A nanobody against a Bursaphelenchus ubiquitin-like domain-containing protein

The target was a ubiquitin-like domain-containing protein from Bursaphelenchus.

Target sequence: MKLLTPESLWNQQEHLEPTVKVPLYLRLPTDDIIRFSLFENQTIRPIYDVMTHQGLSLLDHKLLLQNPHCELEISRSTANMTLYELNIRPNEVIHVIRC

Starting nanobody, numbered sequentially along the chain: QVQLQESGGGLVAAGGSLRLSCAASGNTYIIDVMGWYRQAPGKERELVASITNGGSTKYADSVKGRFTISRDNAKNTVYLAMASLKPEDTAVYYCAAGLLLESSRGPGPYIPPQYWGQGTQVTVSS

Backbone model:
Amino acid sequence: MKLLTPESLWNQQEHLEPTVKVPLYLRLPTDDIIRFSLFENQTIRPIYDVMTHQGLSLLDHKLLLQNPHCELEISRSTANMTLYELNIRPNEVIHVIRC
Amino acid sequence: QVQLQESGGGLVAAGGSLRLSCAASGNTYIIDVMGWYRQAPGKERELVASITNGGSTKYADSVKGRFTISRDNAKNTVYLAMASLKPEDTAVYYCAAGLLLESSRGPGPYIPPQYWGQGTQVTVSS
């Protein structure tokens, strides 16, 4: 099976336009705080990438959001939700909690 | 999605100079930091140099004073100027890009490479 070329994949995907850049905080179970920024129309998958970079198992954790206050399961489907869809506000603290 | 393309590798005599380039394409505005890693045969991949969108640089101790990382005005291309090359600089050099992270308890900003180039060989003959 032939793999798609980078140019072909690019043509199939919606071009991501710059939107509102959202600074956020990720509070780890150790109480370490990691700050970074994502665009509002980006998915939250980079949050999961930051967690694994910090040595956290995605299987053993979930996220605690603030607006509204709720627990977000870590899964392929939630990884595809955007900051906008999740109502993640500038400077929001997202907590990584153990399952 | 971001694609990284390295160029400028090759064979050079010890004491010589070489300039690597890395061009980023795709959704490049999501990149906060770009840099270079290298891997010599039998060794682990190591950070060589990094540069943030704001211009802050970081170098491995083994290359300080000899290598210079820079970026062009377009912010889509970074360069590694390598001078006073030694045989121990022989390696595959990889361009890398990712997010700028700030930690309350760890070292300063990190580059957790999310995107990698294919690599370019640098060989320094004695």

All structures and binding outcomes here are computed predictions, and none comes from an assay.

The first design carried Ser104→Tyr in the binder's CDR3. The parent, meaning the best design so far, was the starting nanobody, which had no reliable pose and thus no assignable contacts. The predicted grip on the target loosened. The variant also lacked a reliable pose, and the substitution was dropped.

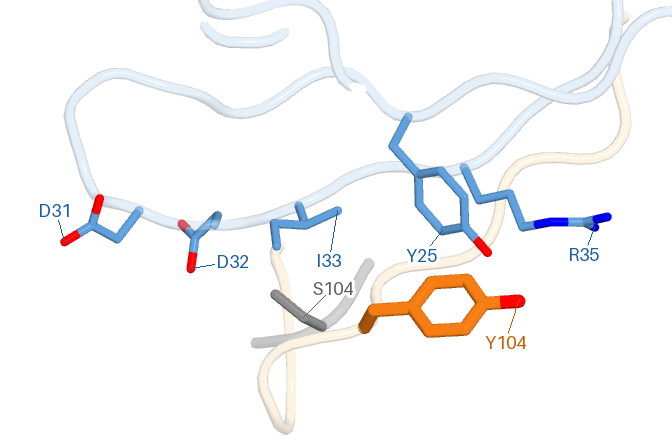
Ser104→Tyr near target Asp31, Asp32, Ile33 and Arg35, with the old side chain gray, the new one orange and target residues blue. Each close-up shows one of several predicted models, with close polar atoms joined by dashes; the text follows the consensus of the predictions, so the two can differ.

Arg105→Tyr exchanged a CDR3 cation with no known partner for an aromatic ring. Predicted affinity fell below the parent's. The pose remained uncertain, so the loss could not be traced to the missing charge.

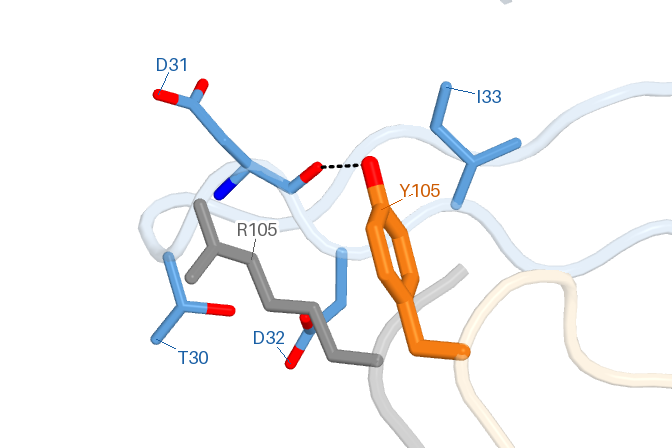
Arg105→Tyr near target Thr30, Asp31, Asp32 and Ile33.

Ser103→Ile put a branched hydrocarbon in place of a CDR3 serine whose contacts were likewise unknown. The computed verdict was an impaired binder. No dependable interface emerged to explain it.

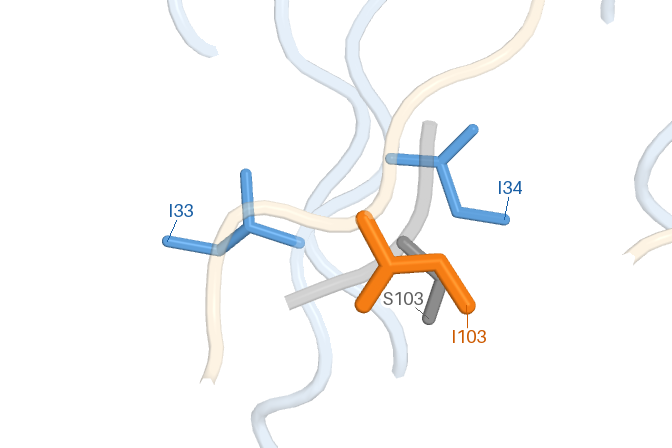
Ser103→Ile near target Ile33 and Ile34.

Asn27→Ile in CDR1 came together with Leu99→Tyr in CDR3, neither original residue having a defined partner. This design was predicted to bind less well than the parent. Its placement was unresolved, and the two effects could not be separated.

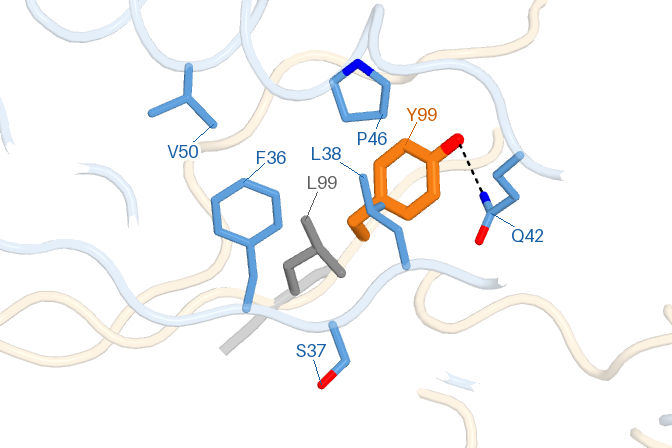
Leu99→Tyr near target Phe36, Leu38, Pro46 and Val50.

Leu101→Pro altered another CDR3 residue without established contacts. The modelled hold on the target weakened. Proline restricts the backbone and removes an amide hydrogen, but without a settled pose any such explanation was conjecture.

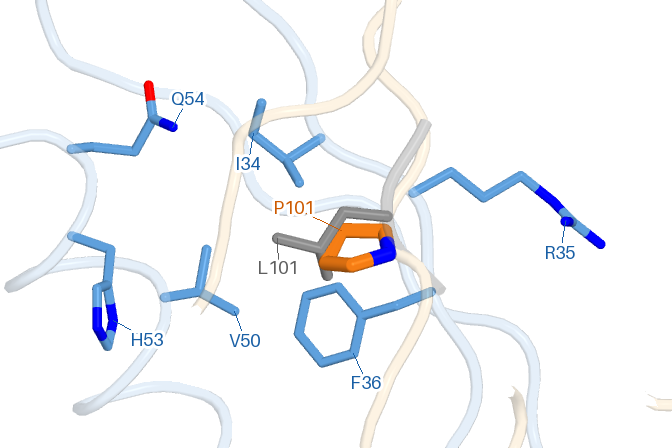
Leu101→Pro near target Ile34, Phe36 and Val50.

Ser103→Glu placed a negative charge where the parent's serine had no assigned contact. Expected affinity diminished. The model again offered no trustworthy geometry and no reason.

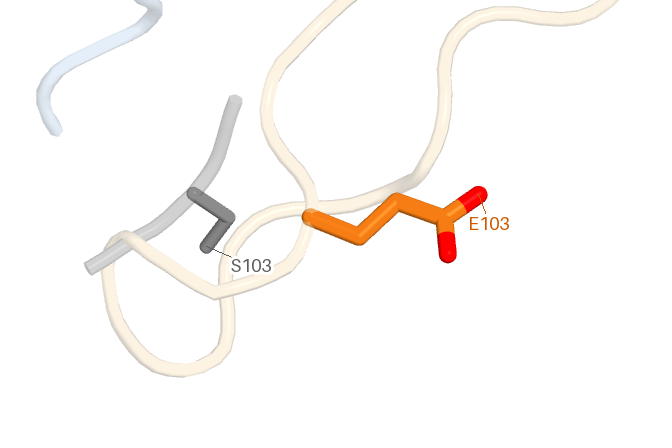
Ser103→Glu with the parent laid onto the new pose and no target residue close enough to draw.

Leu99→Asn replaced the leucine, whose surroundings were undefined, with a polar amide of similar size. The prediction was a poorer binder. Lost hydrophobic surface was a possible cause, though no firm pose supported it.

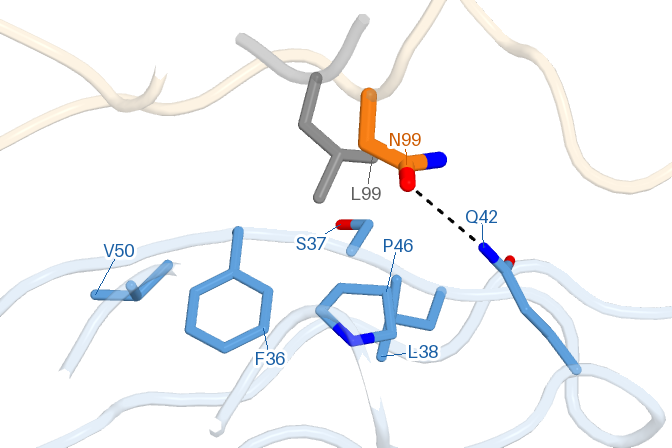
Leu99→Asn near target Phe36, Leu38, Gln42 and Val50.

Ile30→Leu moved the branch point of a CDR1 side chain with no identified partner. The variant likely ranked below the parent as a binder. It found no convincing orientation, leaving the result unexplained.

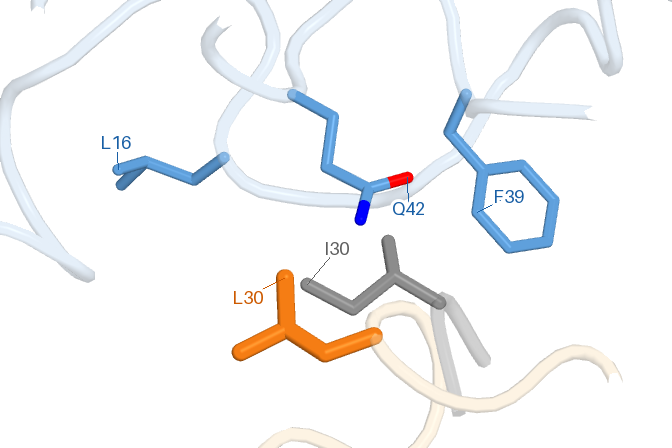
Ile30→Leu near target Leu16, Phe39 and Gln42.

Asn27→Met and Asp32→Tyr replaced two polar residues in the binder's CDR1, both without known contacts. The predicted grip slackened. The pose was still undetermined, and neither substitution could be singled out.

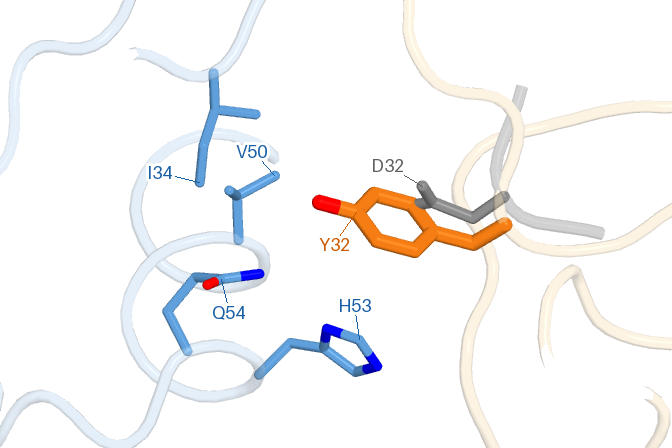
Binder Asp32→Tyr near target Ile34, Val50, His53 and Gln54, with the parent laid onto the new pose.

Ser103→Leu tried a different hydrophobic side chain in place of the serine, which still had no defined partner. Computed affinity declined, again without a credible pose. Isoleucine, glutamate and leucine had each fared worse than serine here, and the starting nanobody remained the parent.

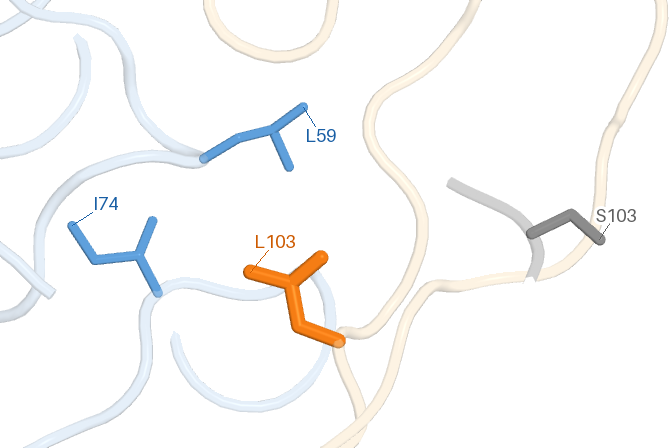
Ser103→Leu near target Leu59 and Ile74, with the parent laid onto the new pose.

Tyr29→Gly in CDR1 was paired with Ile111→His in CDR3, and neither old residue had assignable contacts. The computed verdict was an improved binder, and both substitutions were carried forward. A defined pose appeared, in which the Gly29 backbone formed a hydrogen bond to target Gln42, while His111 made no persistent contact with the target. Either substitution might have helped the loops settle, so the credit belonged to the pair.

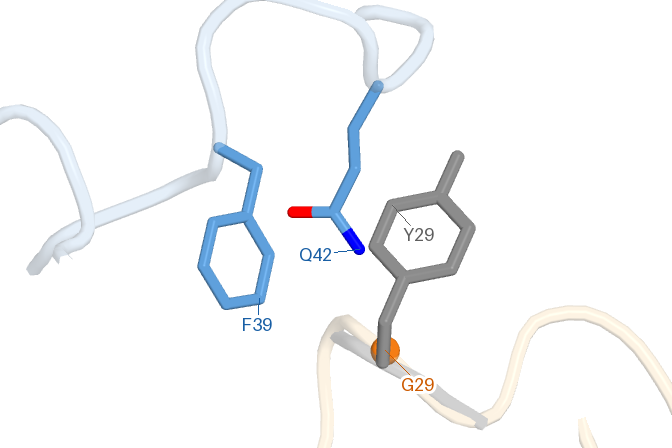
Tyr29→Gly near target Phe39 and Gln42, with the parent laid onto the new pose.

Pro112→Leu changed a CDR3 residue that rested against target His53 and hydrogen-bonded to it through the backbone. The variant was predicted to bind far better than the parent and took its place. Leu112 lay against Asp49, Val50 and His53 on a helical face of the target, and the pose shifted. Binder Tyr110 gained a hydrogen bond to target Gln54, and binder Gln114 gained one to Asp49. Binder Tyr115 lost its hydrogen bond and packing with Asp49, and binder Ile30 left target Pro46. Leucine's longer reach probably covered more of the helix, and removing the proline ring may have freed the loop to reseat.

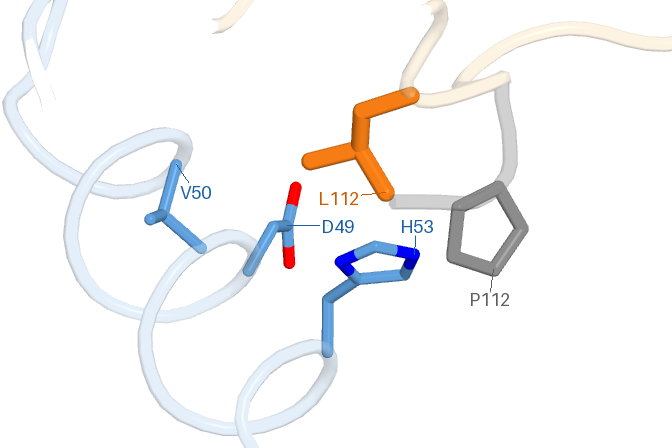
Pro112→Leu near target Asp49, Val50 and His53, with the parent laid onto the new pose.

Leu101→Gln altered a binder side chain that nestled among target Ile34, Phe36 and Val50. The predicted grip loosened greatly, and leucine was retained. Gln101 kept only the contact with Ile34, and a salt bridge between neighboring binder Glu102 and target Arg35 disappeared. This hydrophobic patch, where strand met helix, apparently offered an amide little in return for the water it would have to shed.

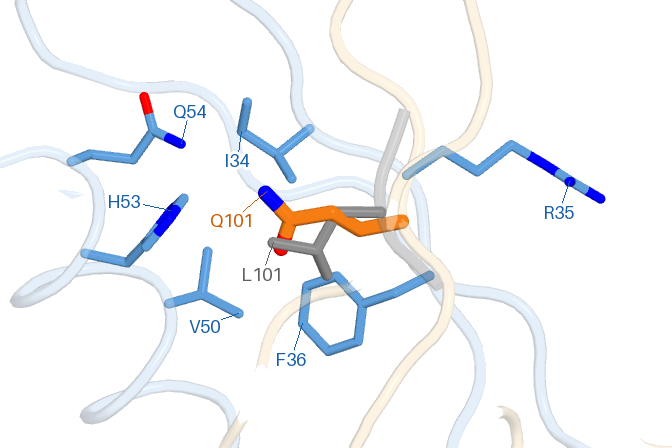
Leu101→Gln near target Ile34, Arg35, Phe36 and Val50.

Gly26→Asp in CDR1 accompanied Ser103→Val in CDR3. The glycine had no lasting target contact, and the serine only grazed target Ile33 and Ile34. Predicted affinity dropped, and neither substitution was kept. Asp26 stayed clear of the target, Val103 grazed the same isoleucines, and binder Tyr110 lost its hydrogen bond to target Gln54. The added hydrophobic bulk brought no extra packing, but the contacts did not show which substitution caused the decline.

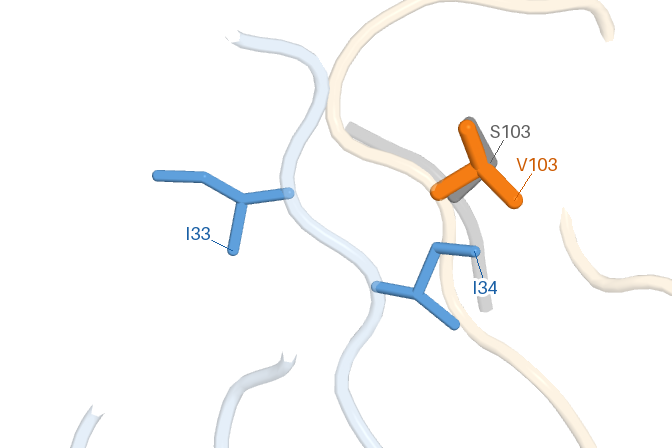
Ser103→Val near target Ile33 and Ile34.

Tyr110→Phe removed the hydroxyl from a CDR3 residue that leaned on target His53 and hydrogen-bonded to Gln54. The prediction was a roughly equivalent binder, and the parent stood. Phe110 preserved the His53 contact without the hydrogen bond. That bond therefore seemed to add little, as is common where water can substitute for a partner, and its loss was an unlikely explanation for the preceding result.

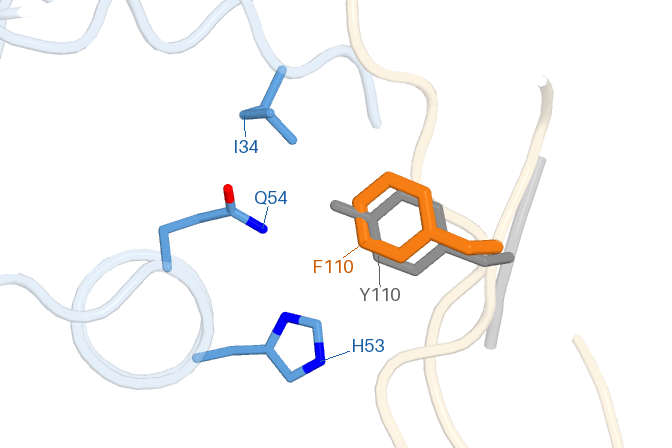
Tyr110→Phe near target Ile34, His53 and Gln54.

Leu99→Glu introduced a charge where the binder's leucine lay against target Phe36 and Leu38. The variant was expected to bind far worse than the parent and was discarded. It no longer had a reliable pose. Burying a carboxylate against nonpolar side chains is costly, which plausibly upset the whole arrangement.

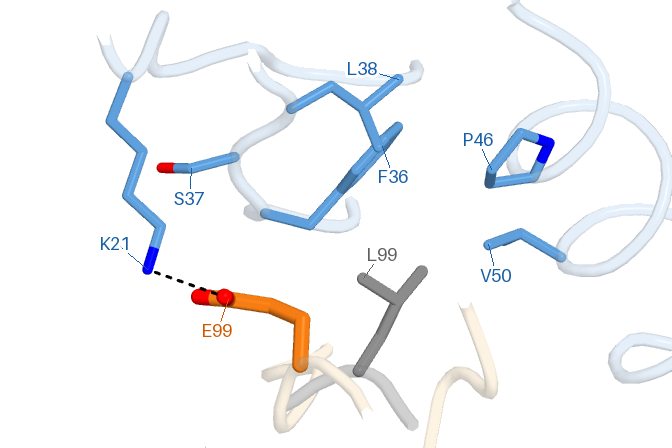
Leu99→Glu near target Lys21, Phe36, Leu38 and Val50.

Gly29→Tyr restored the original CDR1 residue where the parent's glycine only brushed target Phe39. The modelled grip tightened, and this design became the parent. Tyr29 packed against target Pro18 and Phe39, whose rings suit an aromatic partner and probably supplied the gain. The glycine of the earlier pair was evidently dispensable once His111 and Leu112 were both present.

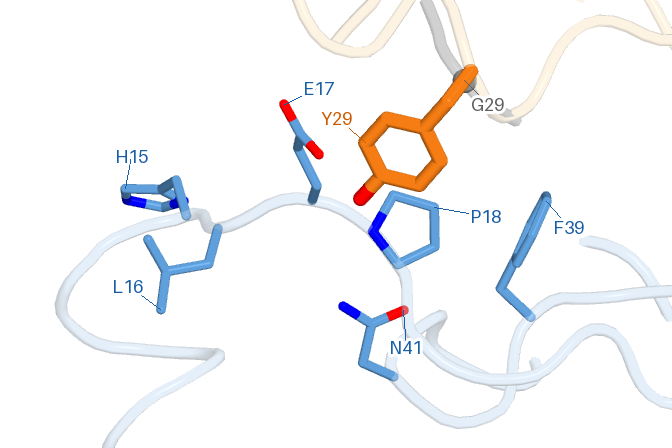
Gly29→Tyr near target Leu16, Pro18, Phe39 and Asn41.

Leu99→Ile reshaped a binder side chain that, in this parent, rested on target Leu38. Predicted affinity diminished, and leucine stayed. Ile99 touched target Phe36 instead of Leu38. Because even an isomer fell short, the site seemed to select for leucine's shape as well as its hydrophobicity, consistent with the earlier results for asparagine and glutamate.

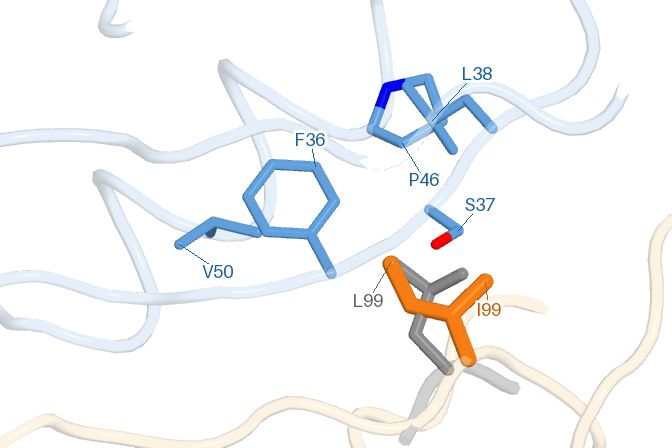
Leu99→Ile near target Phe36, Leu38, Pro46 and Val50.

The best design overall was the one obtained with Gly29→Tyr. It differed from the start only by Ile111→His and Pro112→Leu, yet it had a confidently modelled interface and was predicted to bind far better.

Final sequence: QVQLQESGGGLVAAGGSLRLSCAASGNTYIIDVMGWYRQAPGKERELVASITNGGSTKYADSVKGRFTISRDNAKNTVYLAMASLKPEDTAVYYCAAGLLLESSRGPGPYHLPQYWGQGTQVTVSS

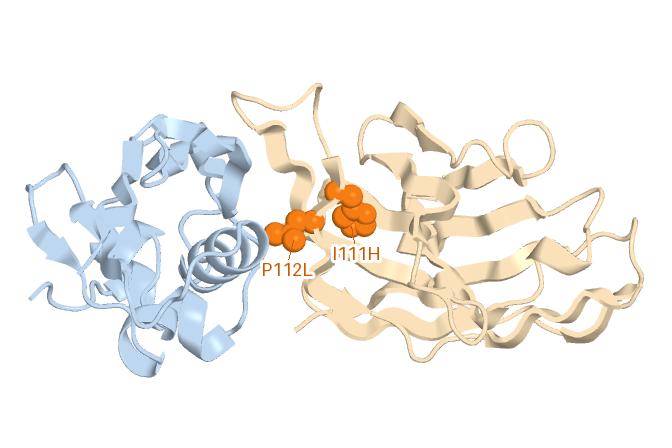
The final complex, with the target pale blue, the binder pale orange and side chains that differ from the start as orange spheres.

The predictions favored a binder whose CDR3 spanned the target's strand and helical surfaces with well-fitted nonpolar side chains. Leu99 met target Leu38, Leu101 covered Ile34, Phe36 and Val50, and Leu112 lay along Asp49, Val50 and His53. At binder position 110, tyrosine or phenylalanine served about equally against His53. In CDR1, an aromatic ring at position 29 was favored against target Pro18 and Phe39, while Ile30 rested on target Gln42.

Polar contacts completed the modelled interface, although their individual worth was not established. Binder Glu102 and Ser104 paired backbone to backbone with target Arg35 and Ile33, respectively. Binder Arg105 formed a salt bridge with target Asp32, binder Asp32 formed another with target Lys21, and binder Gln114 hydrogen-bonded to target Asp49.

The predictions disfavored polar or charged side chains at binder positions 99 and 101, isoleucine at 99, and proline at 101 or 112. They also gave no support to enlarging Ser103, though that evidence came from uncertain poses and a paired substitution.